The target was the bacillithiol system protein YtxJ from Chitinophagaceae.

Target sequence: MQLTPLESLDQLKELSQSESKQVILKHNTTCPISKGVLQRLESTDAVIPGIATIHVLDLHAHRDVSDAIATQFGVEHQSPQLLVLQKGSCVYTEWGYDISAEATAEALEDVGN

Starting minibinder: ELRLRFEDSEGRDYFLYVWKSKKGKYNVSLEDERGDSQMLAVADNIEELKRELEAAIEYVRERLEGVELDIERIKREILENPSLVEKER

In silico complex, binder last:
């Protein structure tokens, strides 16, 4: 999957309100576990059906966006943390070493359109 | 899960967690004074966990000055209470 930076509150708003599922990764650039998760998601073997892009939030650079995610969706601050947003809601979240494209794809099979 | 509270030199609370995931891997995480959690280490078995725990504690000591973490006590608690680690989320 391709990676695109998430750097602003305006971008977060657009992603959260999308009719299609949008994937965010809260990424800690100094953490080996977070780096490993990011590398696995960037792999050409990593597939989430219907998802071409992961929006990567650098937690050190954009704390305002990280705080907004936690507040808006009622999730704990965790790193690494993957969130799937759709129609103003967080429809899936996972954190730590358990983040994977496969686990995300399986979880999204249970989520309606 | 094993949950260990400690303080930095300014009296702020932190928590070190050791727990076993649904996929059967042991995890080490840190919850900081804001309640923010970060994953520090993962291990496939108890012996790896002890080694990964040492590295995780060193990472904490490098970032938080004045913390008091007794690694030998933590290792002893894991050895004497493996069910506490194995009863994780």

All structures and outcomes here were computed, and none was measured experimentally.

## Trial 1: positions 23, 40 and 42

Computed against the starting design, K23→H, L40→F and V42→I were negative for binding. Binder V42 had rested against target Y97, while binder K23 and L40 had only grazed target D98 and I33, respectively. The variant could not be placed reliably, leaving no contacts to explain the loss. The starting design remained the incumbent, the best so far.

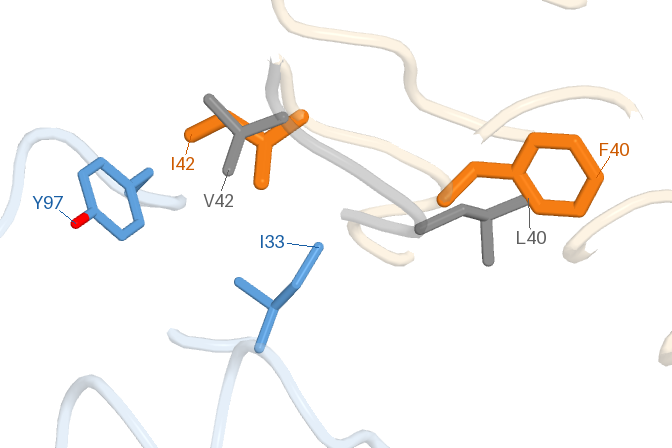
V42→I and L40→F near target I33 and Y97, with old side chains gray, new ones orange and target residues blue. Here and below, any dashes link polar atoms that lie close in one sampled model; the text counts only contacts that most of the models share.

## Trial 2: positions 19, 23 and 25

W19→Y, K23→H and K25→R were predicted to strengthen binding, and all three were carried forward. Binder R25 kept the lysine's packing against target Y97 and added a salt bridge to target D98, which binder H23 now also leaned on. The smaller ring at 19 largely withdrew from target W95. Elsewhere, binder K22 paired with target E94, and binder M39 reached target Y97. Better engagement of the two acidic residues plausibly helped, though no substitution was tested alone.

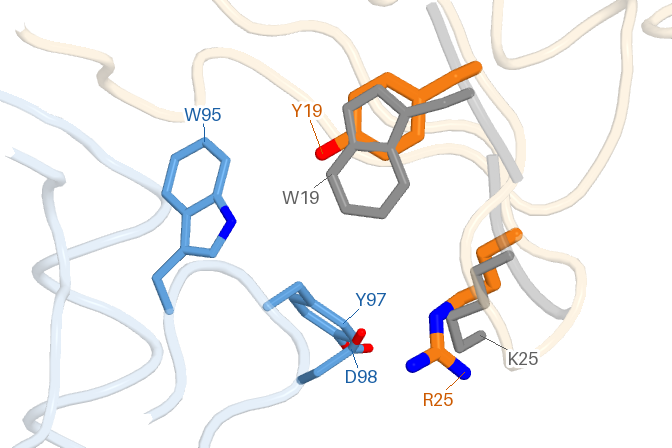
K25→R and W19→Y with target W95, Y97 and D98.

## Trial 3: positions 25, 34 and 40

The variant with R25→I, R34→E and L40→M was judged highly detrimental in the prediction, and its placement was uncertain. The two arginines had formed salt bridges with target D98 and D67, respectively. Isoleucine has no charge to offer, and glutamate could repel an aspartate, so losing those pairings was a likely cause.

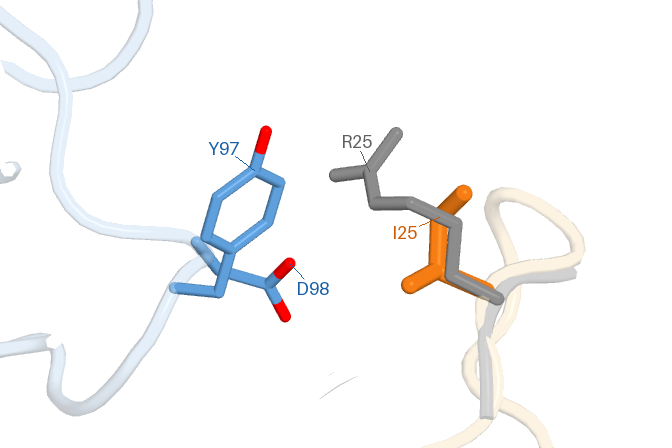
R25→I beside target Y97 and D98.

## Trial 4: three tyrosines

Compared with the incumbent, R25→Y, S37→Y and M39→Y were strongly negative for computed binding. Binder S37 had made backbone hydrogen bonds with target H77 and S79, while binder M39 had nestled against target I33, W95, G96 and Y97. No dependable arrangement emerged for the variant, perhaps because bulky rings could not fit where the two backbones met.

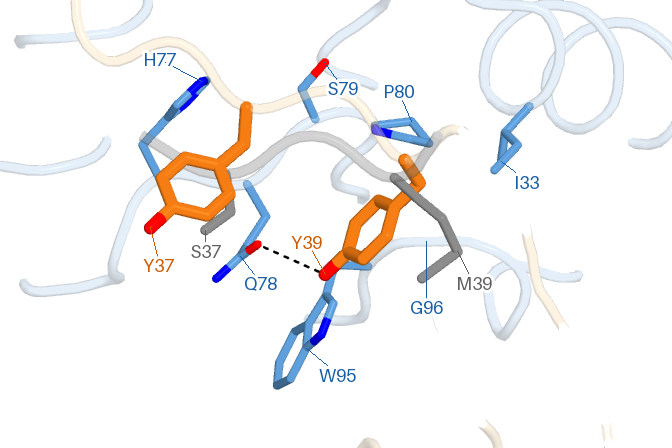
M39→Y and S37→Y among target I33, H77, S79, W95 and G96.

## Trial 5: positions 29, 39 and 40

S29→E, M39→Q and L40→V strengthened predicted binding, making this variant the incumbent. Binder Q39 kept most of the methionine's packing and its backbone bond to target S79, but traded packing on target Y97 for a hydrogen bond to that residue's backbone. An amide of similar length may suit this partly polar spot.

The longer side chain of binder E29 settled against target W95 as binder S37 lost that contact, and binder V40 still only skimmed target I33. Binder H23 also gained a hydrogen bond to target E94, and the binder's R63 met target T30. The credit could not be divided among the substitutions.

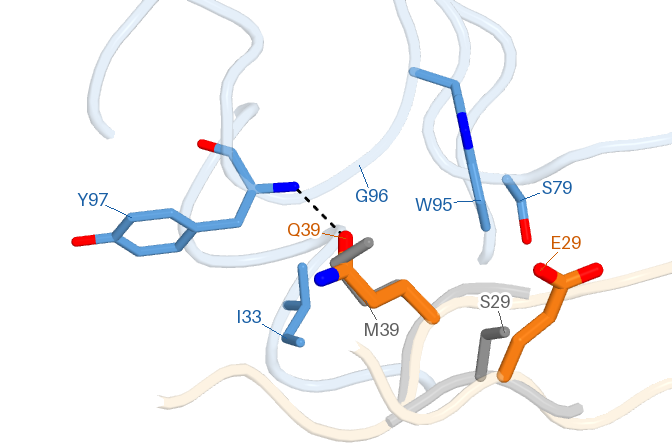
M39→Q and S29→E with target I33, S79, W95, G96 and Y97.

## Trial 6: positions 34, 40 and 41

For R34→Y, V40→Y and A41→V, the computed verdict was sharply unfavorable. Binder Y34 still lay against the target's R63 but could not form the salt bridge to target D67, which may have outweighed any relief from separating two positive charges. Positions 40 and 41 remained marginal contacts, and binder K22 and H23 both lost their bonds to target E94.

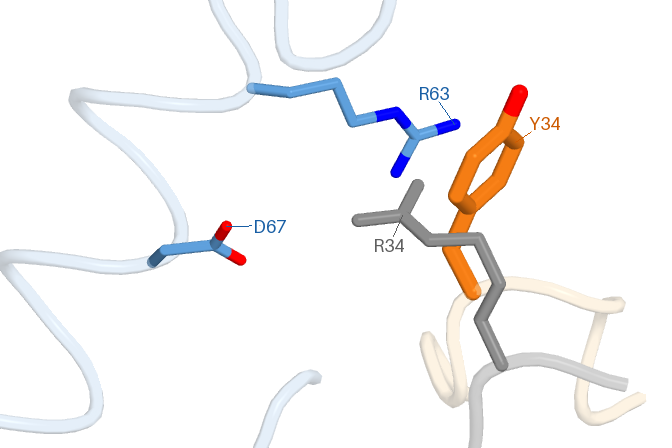
R34→Y beside target R63 and D67.

## Trial 7: positions 38, 40 and 59

Modelled against the incumbent, Q38→V, V40→L and Y59→F came out far worse. Binder V38 touched target C31 but gave up the hydrogen bond to target N28. Binder Y59 had hydrogen-bonded to target T30 and covered target T30, C31 and P32, whereas phenylalanine, lacking the hydroxyl, kept only the proline contact. This target loop appeared to favor polar partners as well as packing.

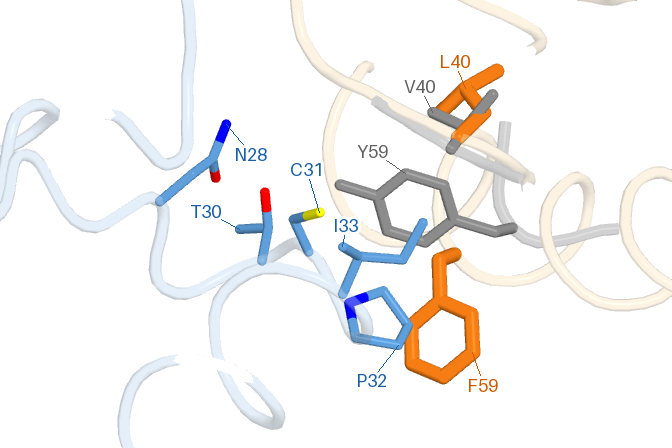
Y59→F and V40→L near target N28, T30, C31, P32 and I33.

## Trial 8: positions 19, 29 and 37

Y19→F, E29→K and S37→Q were predicted to weaken binding greatly. Binder F19 and K29 both lay against target W95, but binder Q37 lost the backbone bond to target H77, and binder H23 lost its bond to target E94. Extra packing on the tryptophan apparently could not compensate.

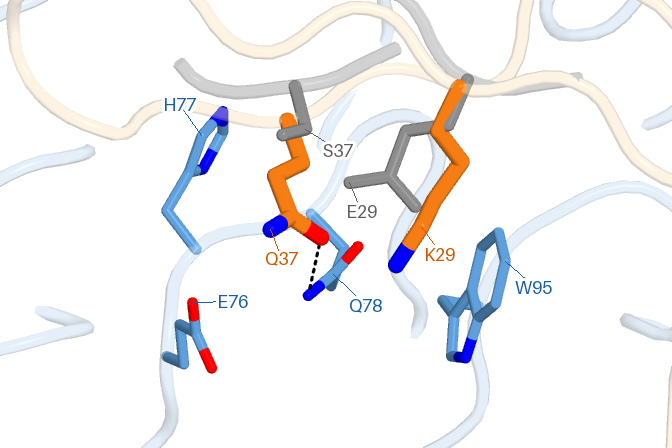
S37→Q and E29→K with target E76, H77, Q78 and W95.

## Trial 9: positions 25, 41 and 59

The R25→Y, A41→S and Y59→N variant was rated very detrimental to predicted binding. Binder Y25 still met target Y97 but replaced the salt bridge to target D98 with a hydrogen bond and packing. Binder N59 held only target P32, and the binder's R63 slipped off target T30. Polarity without tyrosine's reach seemed insufficient at 59.

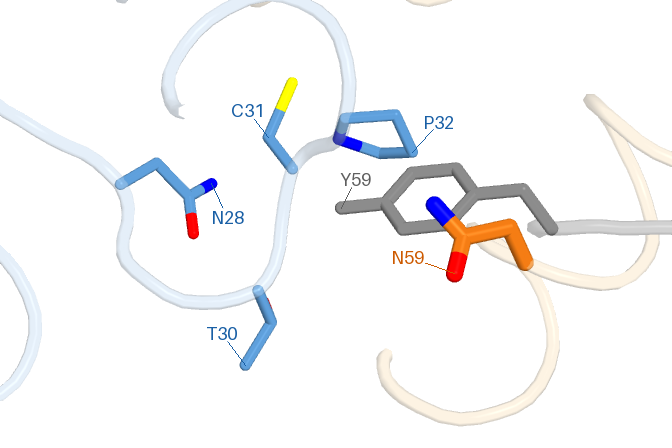
Y59→N near target N28, T30, C31 and P32.

## Trial 10: positions 25, 37 and 89

Relative to the incumbent, R25→V, S37→N and R89→V were heavily negative for computed binding. The short valine at 25 lost both target Y97 and D98, and binder H23 no longer bonded to target E94. Binder N37 preserved both backbone bonds, and position 89 had no stable contact before or after, leaving 25 the likeliest culprit.

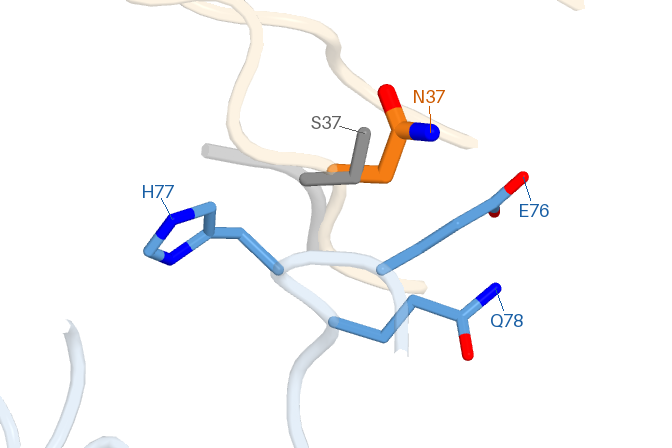
S37→N beside target E76, H77 and Q78.

## Trial 11: positions 21, 29 and 89

S21→V, E29→A and R89→S greatly weakened modelled binding. Alanine at 29 scarcely reached target W95, and position 21 lost its faint contact with target D98. Binder K22 and H23 also let go of target E94 and D98, suggesting that the binder's loop had shifted.

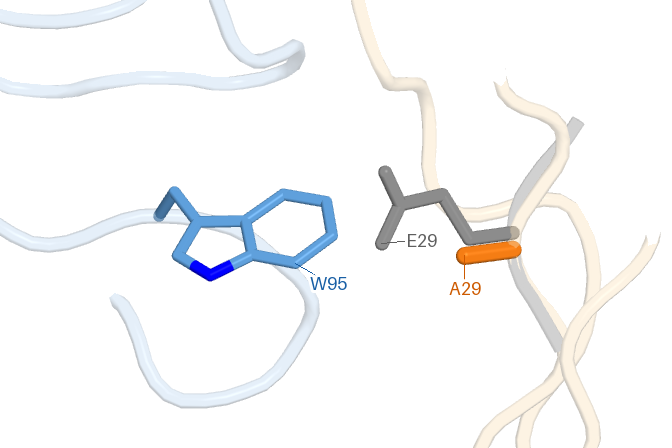
E29→A next to target W95.

## Trial 12: positions 41, 59 and 63

The prediction for A41→D, Y59→E and R63→K was severely unfavorable. Binder Y59 and R63 had both rested on target T30, and binder A41 had brushed target I33. Removing a ring and placing acids near this uncharged patch may have hurt, but the variant's position was too uncertain to tell.

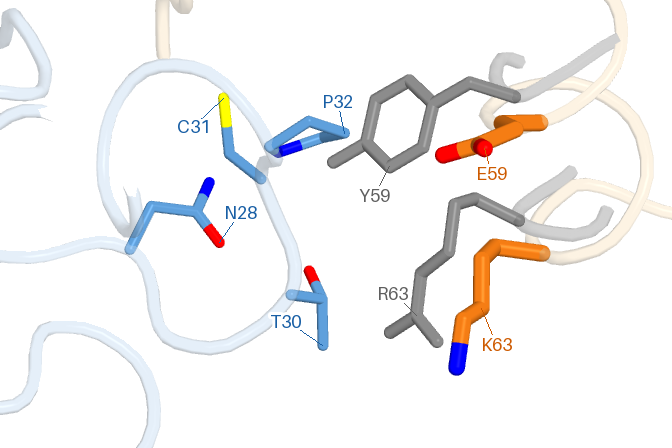
Y59→E and R63→K laid onto the earlier design's pose, near target N28, T30, C31 and P32.

## Trial 13: positions 36, 37 and 42

Computed against the incumbent, D36→G, S37→A and V42→I fared far worse. Glycine surrendered most of the aspartate's contact with target H77 and may have loosened the binder's strand. Binder A37 kept its backbone bonds and gained packing on target W95, and binder I42 still met target Y97, but binder H23 lost its bond to target E94.

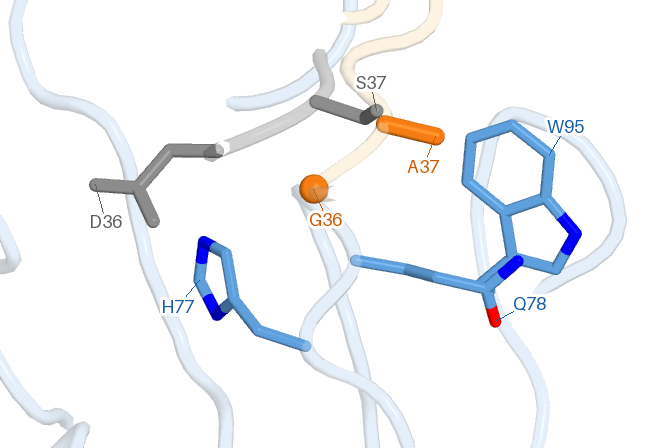
S37→A and D36→G with target H77, Q78 and W95.

## Trial 14: positions 36, 38 and 39

D36→N, Q38→E and Q39→N sharply reduced predicted binding. All three positions kept their contacts, and binder E38 even added one with target C31. The only loss was between the binder's R63 and target T30, so the contacts did little to explain so large a drop.

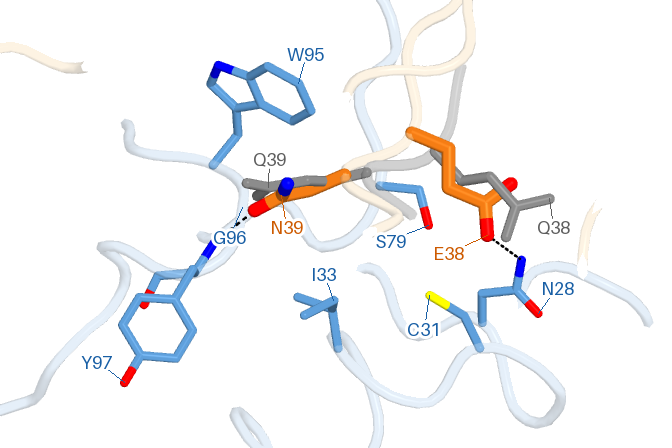
Q39→N and Q38→E among target N28, C31, I33, S79, W95 and Y97.

## Trial 15: positions 23, 25 and 42

The H23→N, R25→Y and V42→W variant was judged detrimental to predicted binding. Binder W42 spanned target I33 and Y97, and binder N23 and Y25 both hydrogen-bonded to target D98. Those gains may not have repaid the loss of the salt bridge at 25, the bond from 23 to target E94, and the bond from binder Q38 to target N28.

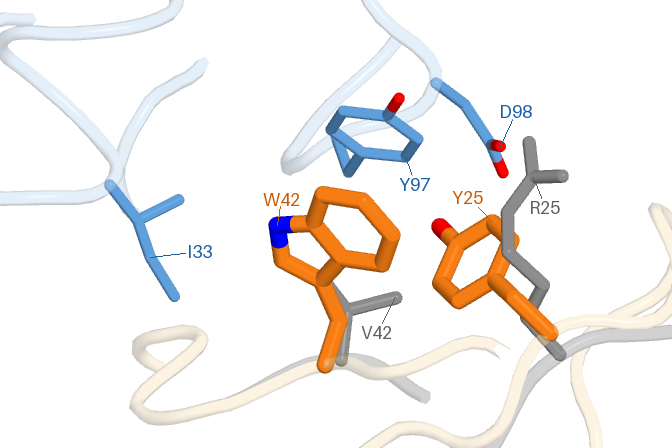
R25→Y and V42→W with target I33, Y97 and D98.

## Trial 16: positions 22, 29 and 42

Set against the incumbent, K22→S, E29→H and V42→A were strongly negative for computed binding, with no trustworthy placement. Serine could not reproduce the lysine's salt bridge to target E94, and alanine offered less surface to target Y97. Either might have mattered, as might the histidine near target W95.

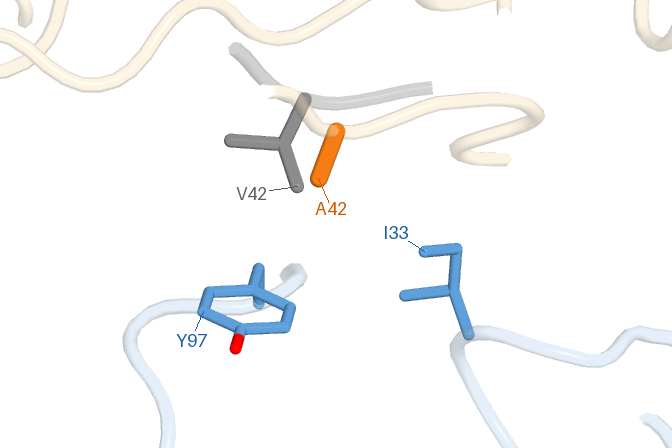
V42→A near target I33 and Y97.

## The resulting design

The best design came from trial 5 and was predicted to bind far better than the start. It carried W19→Y, K23→H, K25→R, S29→E, M39→Q and L40→V.

Final sequence: ELRLRFEDSEGRDYFLYVYKSKHGRYNVELEDERGDSQQVAVADNIEELKRELEAAIEYVRERLEGVELDIERIKREILENPSLVEKER

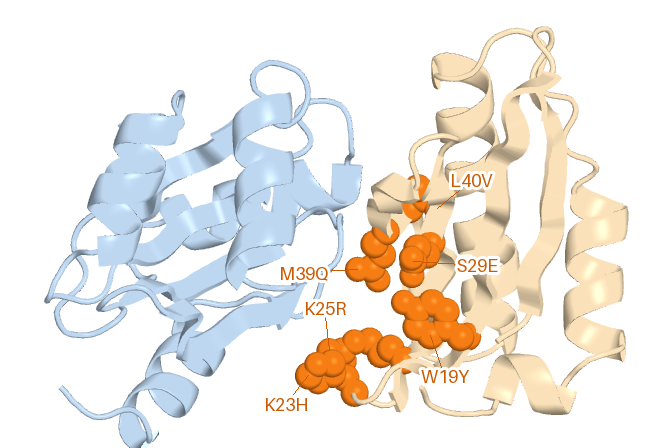
The final complex, with the target pale blue, the binder pale orange and side chains that differ from the start as orange spheres.

## What the target wants

Since substitutions came in threes, preferences at single positions remain inferences. The predictions favored a binder strand bonded to the backbone of target H77 and S79, with aspartate at 36, a small serine at 37, and glutamines at 38 and 39 for side-chain hydrogen bonds. Around it, binder E29 and V42 supplied packing for target W95 and Y97, while binder Y59 offered both a ring and a hydroxyl near target T30, supported by the binder's R63.

They also favored a partner for each acidic target residue at the site: binder K22 and H23 for target E94, binder R25 for target D98, and binder R34 for target D67. The changes to avoid, by these predictions, were removing those positive charges, crowding 37 and 39 with aromatic rings, stripping 29, 36 or 42 down to alanine or glycine, and replacing the tyrosine at 59.